Researcher: The target is the copper amine oxidase N-terminal domain-containing protein from Monoglobus pectinilyticus, possibly just one domain of it, and the binder is a nanobody.
Target sequence: MMLPMDEIYKYIGAKTIDWNNEYKSIAMEYNGNYIYMMLDNKGIIVNGESYDMGYPMTMIDDVAYVPLTAIEMTITQNVTWNGEQYRIDIN
Starting nanobody: EVQLVESGGGLVQPGGSLRLSCAASGFITRYTPVAWFRQAPGKEREFVAESLGGSYTFYGASVVGRFTMSRDDSKNTVYLQMNSLRAEDTAVYYCAANVFGRGGDILRYWGQGTLVTVSS

Backbone model:
Amino acid sequence: MMLPMDEIYKYIGAKTIDWNNEYKSIAMEYNGNYIYMMLDNKGIIVNGESYDMGYPMTMIDDVAYVPLTAIEMTITQNVTWNGEQYRIDIN
Amino acid sequence: EVQLVESGGGLVQPGGSLRLSCAASGFITRYTPVAWFRQAPGKEREFVAESLGGSYTFYGASVVGRFTMSRDDSKNTVYLQMNSLRAEDTAVYYCAANVFGRGGDILRYWGQGTLVTVSS
Repeated sequence: MMLPMDEIYKYIGAKTIDWNNEYKSIAMEYNGNYIYMMLDNKGIIVNGESYDMGYPMTMIDDVAYVPLTAIEMTITQNVTWNGEQYRIDIN
Repeated sequence: EVQLVESGGGLVQPGGSLRLSCAASGFITRYTPVAWFRQAPGKEREFVAESLGGSYTFYGASVVGRFTMSRDDSKNTVYLQMNSLRAEDTAVYYCAANVFGRGGDILRYWGQGTLVTVSS
């Protein structure tokens, strides 16, 4: 099952940190954890740990879609409480 | 194939500083995600810091404000500057790279680790 990424991640409460148009990649924060994915790649990174989503993030008519497994991994990996994490942006 | 080698670990007094290096052999770009983890004996591996492609760097709550991660892409090397070290920072520190492969897979590479001991 492929889901519209922006809508679904916004619905669960994730915050977009950055979308990189050069690499078609997205960085997001969810519940104190950092998520990273790249277009046409099956990988999802959650706080530096990589996982295989089974299906790549895919762009169709300028809309990014992710498999349901991406959402499951985002939620499952963010269930544990390990303290606050802080982002430092270098502009 | 990417290989990662950590260095710079050692014995340091509380309040002291160390700089760790993670030198990559093989292909890594400035946009390759690289992370530092640490593991103390009998404890689970802990996220320390991550550099995502471009300028974004993230830190675990236990090290924010004391550790700084940087990259030298011309040398394929990632650094972790550790300041104000505490006994709780004693651990083996690992770097890991998550390489987005052209075939659509993600490939994860680990270094062998470098020991940091903060003595009382």
Where does the nanobody sit?

Modeller: On a patch of strands and loops between the target's Ile17 and Tyr51. Its middle is greasy, with the target's Tyr36, Met38 and Ile45; around it lie the polar Asn41 and Ser50 and the charged Asp18, Lys42 and Glu49. The nanobody's third loop, CDR3, covers much of this, with Phe100 on the greasy middle and Asp105 paired with the target's Lys42. Binder numbering simply runs along the chain. Everything here, structures and binding effects alike, is computed; nothing has been measured. A mutant predicted to bind better becomes the working design; otherwise the working design stays as it is.

Researcher: So if I introduce glutamine in place of Arg108, does predicted binding go down?

Modeller: No, it goes up, and this mutant becomes the working design. Arg108, late in CDR3, bonds through its side chain to the backbone of the target's Gly48, and packs on and pairs with the target's Glu49. Gln108 keeps all but the charge pairing. Binder Arg45 also pairs with Glu49, so a second positive charge may be dispensable.

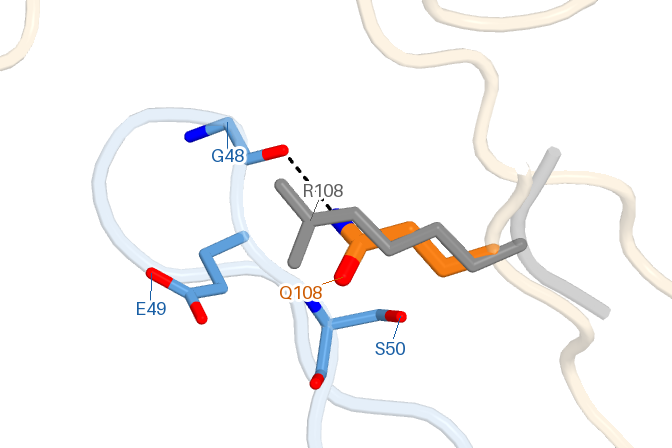
Glutamine in place of Arg108, with the old side chain gray, the new one orange and the target's Gly48, Glu49 and Ser50 blue. Throughout, dashed lines are the polar contacts of just the one model drawn; the text follows the consensus of the predictions, so the two can differ.

Researcher: Is predicted binding enhanced by glutamate in place of Asp105 together with proline in place of Leu107?

Modeller: No, it is greatly diminished. In CDR3, Asp105 bonds through its backbone to the target's Asn41 and pairs with the target's Lys42, while Leu107 has no steady contact. The mutant has no reliable modelled placement, so its contacts can't be read. Proline may stiffen the loop, but the two replacements can't be separated.

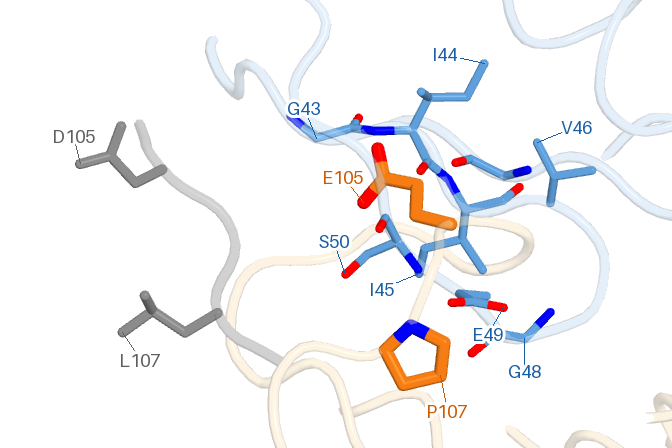
Glutamate in place of Asp105 and proline in place of Leu107, laid onto the earlier design's pose near the target's Gly43, Ile45 and Ser50.

Researcher: Would you say the mutant with arginine in place of Tyr31 and asparagine in place of Ile106 is a gain or a loss for binding?

Modeller: Seemingly a large loss, by prediction. Tyr31, in CDR1, packs on the target's Tyr23; Ile106, in CDR3, packs on the target's Gly43, Ile45 and Ser50. Neither new contact can be trusted in the model. Polar Asn106 probably suits that greasy spot poorly, though Arg31 may share the blame.

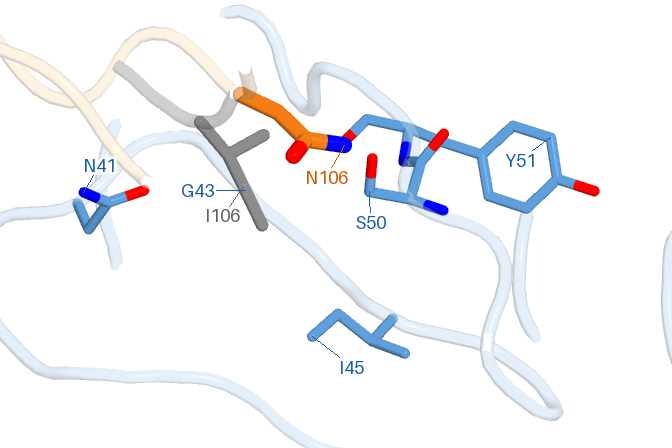
Asparagine in place of Ile106, laid onto the earlier design's pose near the target's Gly43, Ile45 and Ser50.

Researcher: Would valine in place of Tyr59 make the nanobody bind less well than the working design?

Modeller: No, about as well, by prediction. Tyr59, at the end of CDR2, only grazes the target's Tyr34, and Val59 does the same. Binder Glu50 loses its packing on the target's Gly48, with little apparent cost. The position is probably too peripheral for side-chain size to matter much.

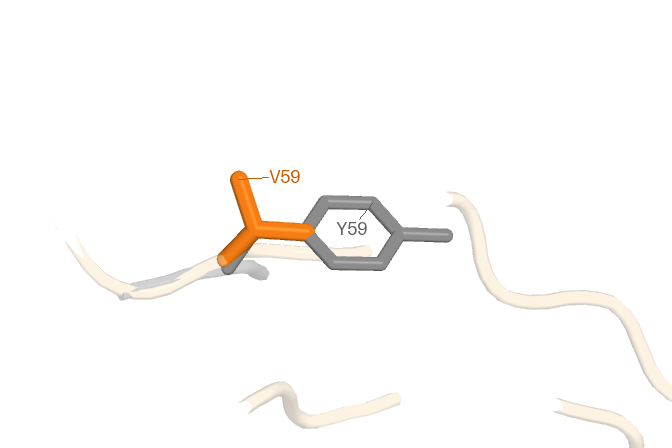
Valine in place of Tyr59, with no target residue close enough to be drawn.

Researcher: So if I introduce serine in place of Gly104, does predicted binding go down?

Modeller: Yes, it drops. Gly104, in CDR3, shares a backbone-to-backbone bond with the target's Lys42. The backbone of Ser104 bonds to the target's Asn41 instead; Gly101 gains a similar bond there as Asp105 loses its own. Even a small added side chain may disturb this stretch of loop.

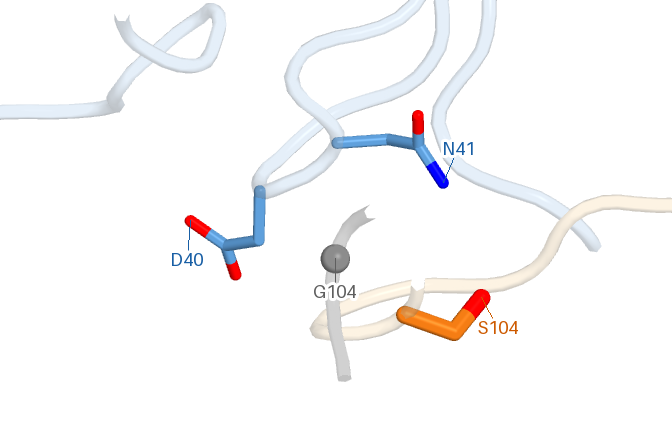
Serine in place of Gly104, near the target's Asp40 and Asn41.

Researcher: Is predicted binding enhanced by isoleucine in place of Glu50, phenylalanine in place of Tyr56 and serine in place of Ile106?

Modeller: No, it is greatly diminished. In CDR2, Glu50 packs on the target's Gly48, and Tyr56 packs on the target's Ile17 and Asp18 while hydrogen-bonding to Asp18. Ile106 covers Gly43, Ile45 and Ser50. The mutant's placement is unreliable. Phe56 can't make Tyr56's side-chain bond, and Ser106 is smaller and more polar than isoleucine; their shares are unknown.

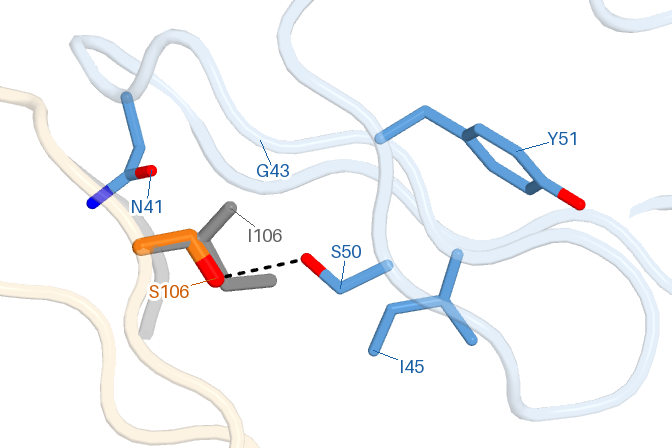
Serine in place of Ile106, near the target's Gly43, Ile45 and Ser50.

Researcher: Would you call glutamine in place of Phe58, valine in place of Phe100 and serine in place of Gly104 a gain or a loss?

Modeller: Seemingly a large loss, by prediction. Phe58, in CDR2, packs on the target's Ile17 and Tyr34; Phe100 covers the target's Tyr36, Met38, Asn41 and Ile45. No dependable pose emerges. Ser104 alone costs less, so losing one or both aromatic rings probably adds to the damage.

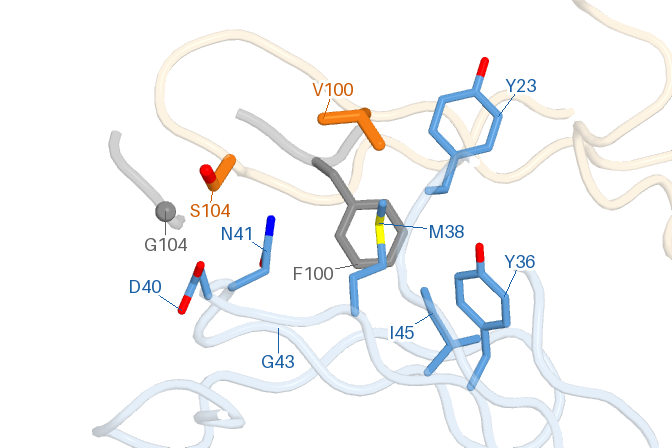
Valine in place of Phe100 and serine in place of Gly104, near the target's Tyr36, Met38, Asn41 and Ile45.

Researcher: Would the mutant with valine in place of Asp105 bind the target less well than the working design?

Modeller: Yes, less well, by prediction. Val105 keeps the backbone bond to the target's Asn41 but loses the charge pairing with the target's Lys42. With a single replacement, that lost pairing is the likeliest reason.

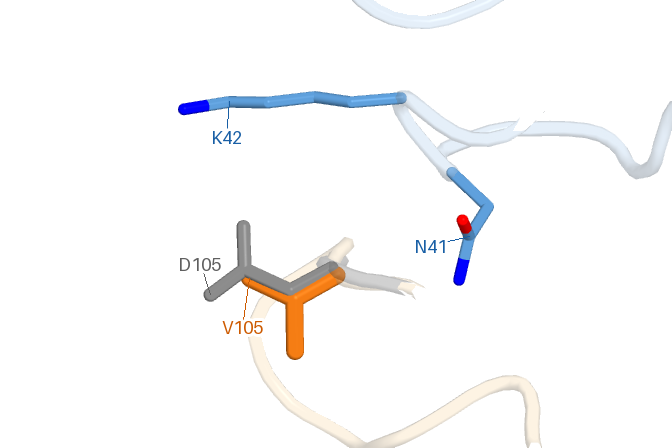
Valine in place of Asp105, near the target's Asn41 and Lys42.

Researcher: So if I introduce lysine in place of Glu50 and arginine in place of Tyr56, does predicted binding go down?

Modeller: Yes, it drops a long way. Glu50 packs on the target's Gly48; Tyr56 packs on Ile17 and Asp18 and hydrogen-bonds to Asp18. The model can't place the mutant reliably. One replacement reverses a charge and the other removes an aromatic ring, but nothing shows which hurts more.

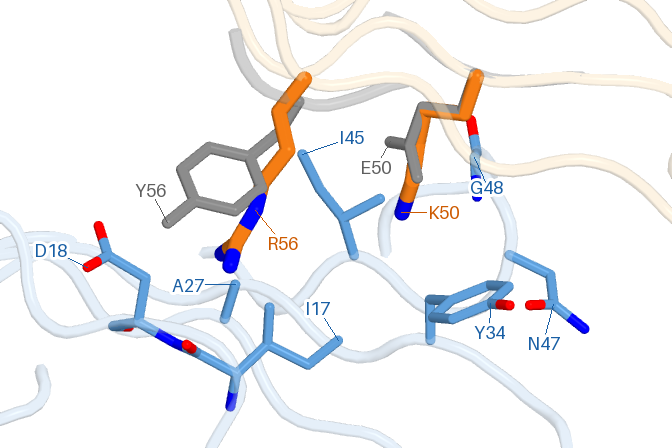
Lysine in place of Glu50 and arginine in place of Tyr56, laid onto the earlier design's pose near the target's Ile17, Asp18 and Gly48.

Researcher: Is predicted binding enhanced by tyrosine in place of Asn98?

Modeller: No, it is greatly diminished. Asn98, early in CDR3, packs on the target's Ile45, and its side chain bonds to the backbone of Gly48 and to Ser50. Tyr98 has no trustworthy pose. It is much bulkier, and probably fits poorly where asparagine sits.

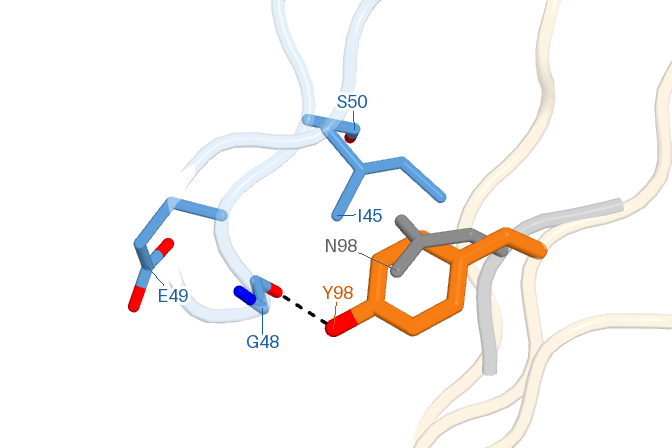
Tyrosine in place of Asn98, near the target's Ile45, Gly48 and Ser50.

Researcher: Is the mutant with tryptophan in place of Tyr56 and lysine in place of Ile106 a gain or a loss, in your view?

Modeller: Seemingly a large loss, by prediction. Tyr56 sits on the target's Ile17 and Asp18, Ile106 on Gly43, Ile45 and Ser50, and neither replacement settles into a credible position. A charged Lys106 against a greasy surface is a plausible cause, but Trp56 can't be cleared from this result.

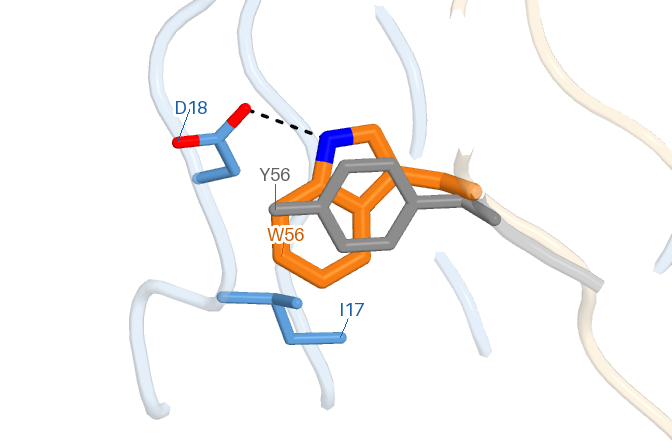
Tryptophan in place of Tyr56, near the target's Ile17 and Asp18.

Researcher: Would leucine in place of Phe100 make the nanobody bind less well than the working design?

Modeller: Yes, far less well, by prediction. Phe100 packs on the target's Tyr36, Met38, Asn41 and Ile45; Leu100 keeps only Asn41. Leucine is greasy too, so the smaller, non-aromatic side chain probably covers too little.

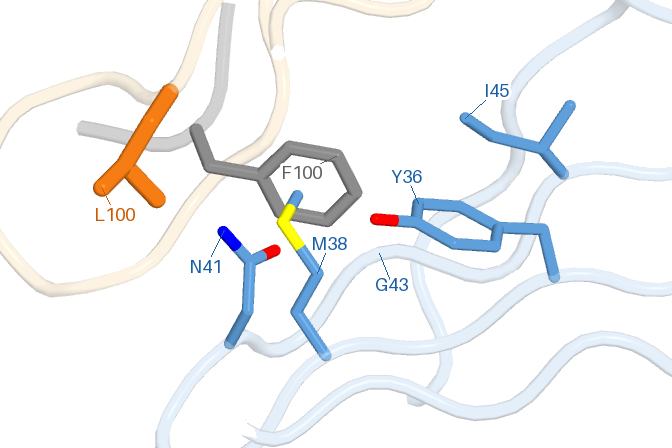
Leucine in place of Phe100, near the target's Tyr36, Met38, Asn41 and Ile45.

Researcher: So if I introduce tryptophan in place of Asn98, does predicted binding go down?

Modeller: Yes, and steeply. Asn98's packing on the target's Ile45 and its bonds to Gly48 and Ser50 have no reliable replacement in the model. As with Tyr98, excess bulk is the likely problem.

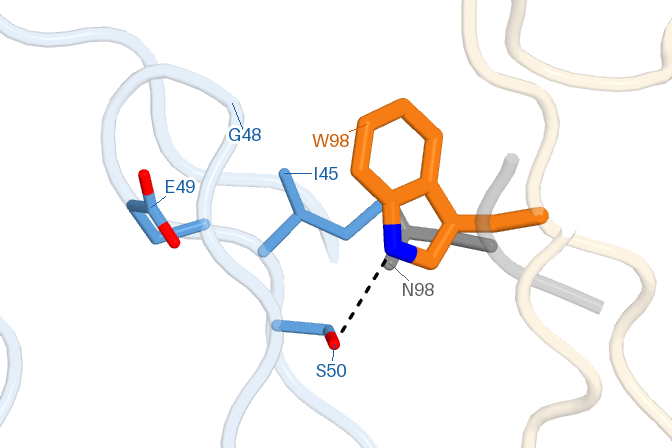
Tryptophan in place of Asn98, near the target's Ile45, Gly48 and Ser50.

Researcher: Is predicted binding enhanced by aspartate in place of Tyr31, tryptophan in place of Tyr56 and valine in place of Ile106?

Modeller: No, diminished, though the pose holds. Asp31 still packs on the target's Tyr23. Trp56 keeps the bond to the target's Asp18 but trades Ile17 for Arg87. Val106 keeps Gly43 and Ser50 but loses Ile45, perhaps because it is shorter. The drop can't be assigned to any one of the three.

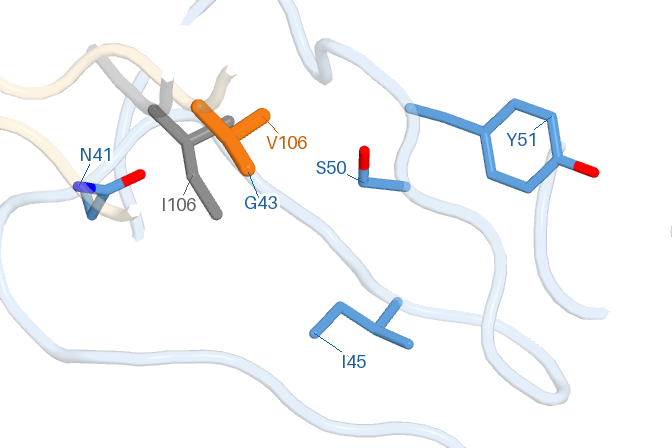
Valine in place of Ile106, near the target's Gly43, Ile45 and Ser50.

Researcher: Would you call lysine in place of Arg30 with proline in place of Gly53 a gain or a loss?

Modeller: Seemingly a gain, by prediction, and both replacements join the working design. Position 30, in CDR1, has no steady contact before or after. In CDR2, Gly53 touches nothing steadily, whereas Pro53 packs on the target's Tyr23 and Tyr36. That new greasy contact is the likelier source, though the pair isn't separated.

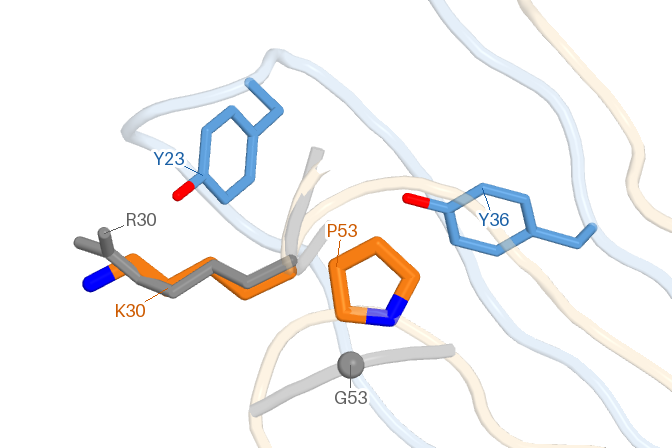
Proline in place of Gly53 and lysine in place of Arg30, near the target's Tyr23 and Tyr36.

Researcher: Would leucine in place of Tyr31, phenylalanine in place of Leu52 and alanine in place of Phe100 bind less well than the working design?

Modeller: Yes, far less well, by prediction. Leu31 still packs on the target's Tyr23 but loses Tyr31's hydrogen bond to it. In CDR2, Phe52 keeps Leu52's packing on Tyr36 and adds Tyr34. Ala100 only grazes Asn41, giving up the rest of Phe100's cover. That loss of bulk probably weighs heavily, as with Leu100, but the mix prevents a firm verdict.

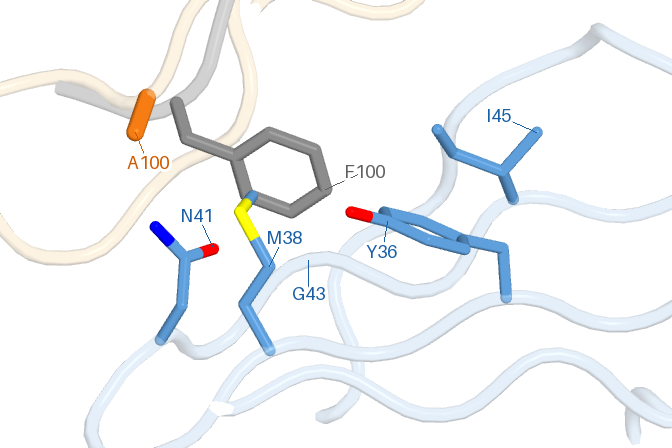
Alanine in place of Phe100, near the target's Tyr36, Met38, Asn41 and Ile45.

Researcher: So if I introduce glycine in place of Tyr31, leucine in place of Gly101 and aspartate in place of Gly103, does predicted binding go down?

Modeller: No, it goes up, and all three replacements join the working design. Gly31 gives up Tyr31's packing on the target's Tyr23 but bonds to it through its backbone. In CDR3, Leu101 gains a backbone bond to the target's Asn41, where Gly101 made only slight contact. Asp103, like Gly103, touches nothing steadily. The new Asn41 bond may help, but the contacts don't fully explain the gain.

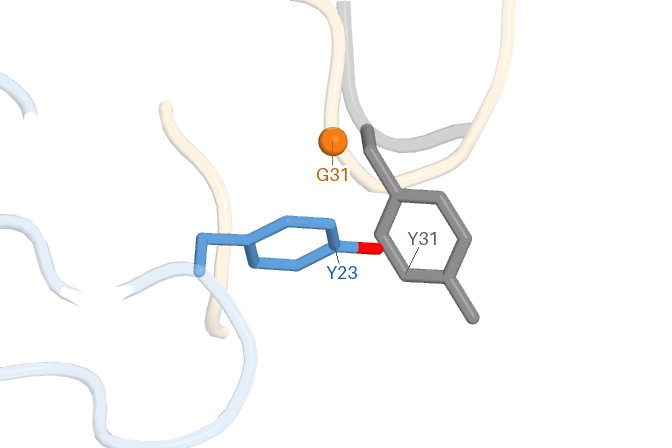
Glycine in place of Tyr31, near the target's Tyr23.

Researcher: Is predicted binding enhanced by alanine in place of Tyr59, tryptophan in place of Phe100 and phenylalanine in place of Leu101?

Modeller: No, diminished. Ala59 grazes the target's Tyr34 just as Tyr59 does. Trp100 keeps all of Phe100's contacts and adds Gly43. Phe101 loses Leu101's backbone bond to Asn41, which may contribute, but the replacements come together.

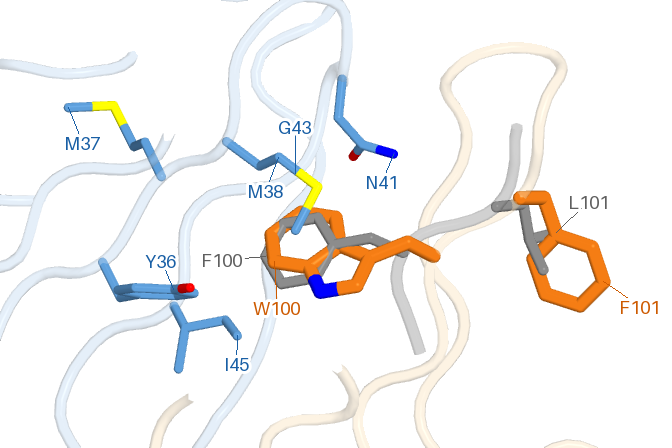
Tryptophan in place of Phe100 and phenylalanine in place of Leu101, near the target's Tyr36, Met38, Asn41 and Ile45.

Researcher: Is the mutant with tyrosine in place of Asn98 and serine in place of Gly104 a gain or a loss?

Modeller: Seemingly a loss, by prediction. Here Tyr98 does find a place, packing on the target's Ile45, Gly48 and Ser50 and bonding to Gly48's backbone, but it loses Asn98's bond to Ser50. Ser104 keeps the backbone bond to Lys42, yet Asp105 no longer pairs with that lysine's charge. That lost pairing may matter; neither replacement can be blamed alone.

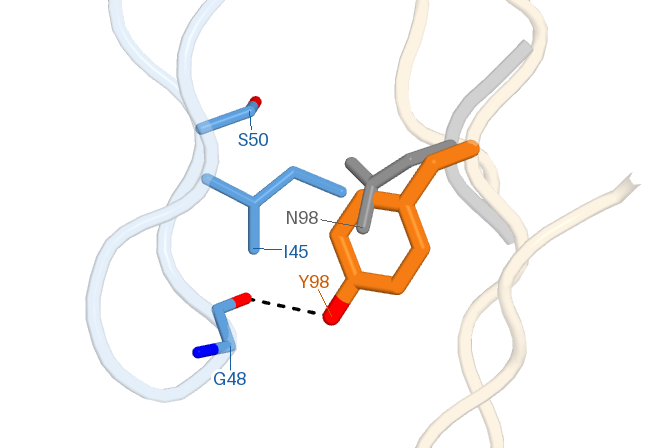
Tyrosine in place of Asn98, near the target's Ile45, Gly48 and Ser50.

Researcher: Which design stands as the overall best?

Modeller: The one carrying Lys30, Gly31, Pro53, Leu101, Asp103 and Gln108, predicted to bind far better than the starting nanobody.
Best design: EVQLVESGGGLVQPGGSLRLSCAASGFITKGTPVAWFRQAPGKEREFVAESLPGSYTFYGASVVGRFTMSRDDSKNTVYLQMNSLRAEDTAVYYCAANVFLRDGDILQYWGQGTLVTVSS

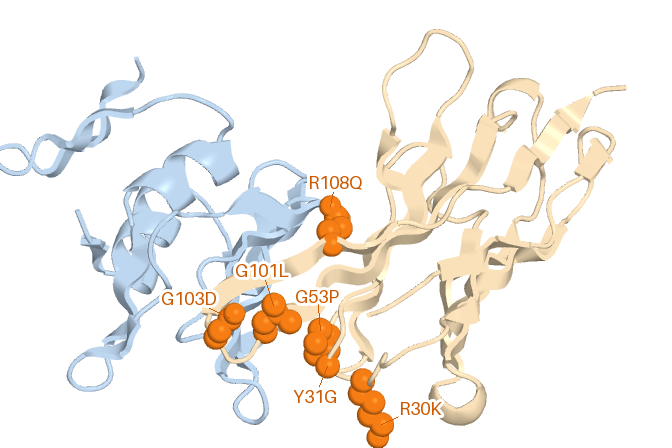
The whole complex, with the target pale blue, the binder pale orange and the side chains that differ from the start shown as orange spheres.

Researcher: What does this target want from a binder?

Modeller: The predictions favor a large aromatic at binder position 100, over the target's Tyr36, Met38 and Ile45: leucine alone is far worse, while tryptophan keeps the contacts, though in a weaker mutant. They favor compact, polar asparagine at 98, beside Ile45, Gly48 and Ser50, and warn against tyrosine or tryptophan. At 105 they favor aspartate, facing Lys42, over valine; glutamate remains unresolved. Glycine suits 104 better than serine.

Other lessons are looser, because edits come together. Position 106 seems to want a greasy side chain: asparagine, serine and lysine all appear in far weaker mutants, valine in a less damaged one. Tyr56 looks worth keeping beside Ile17 and Asp18, though no replacement is tested alone. Proline at 53 probably helps by covering Tyr23 and Tyr36. Glycine at 31 is compatible with the best design, so an aromatic there isn't essential. At 108, glutamine is favored over arginine. Position 59, at the edge, tolerates valine, so it offers little to gain or lose.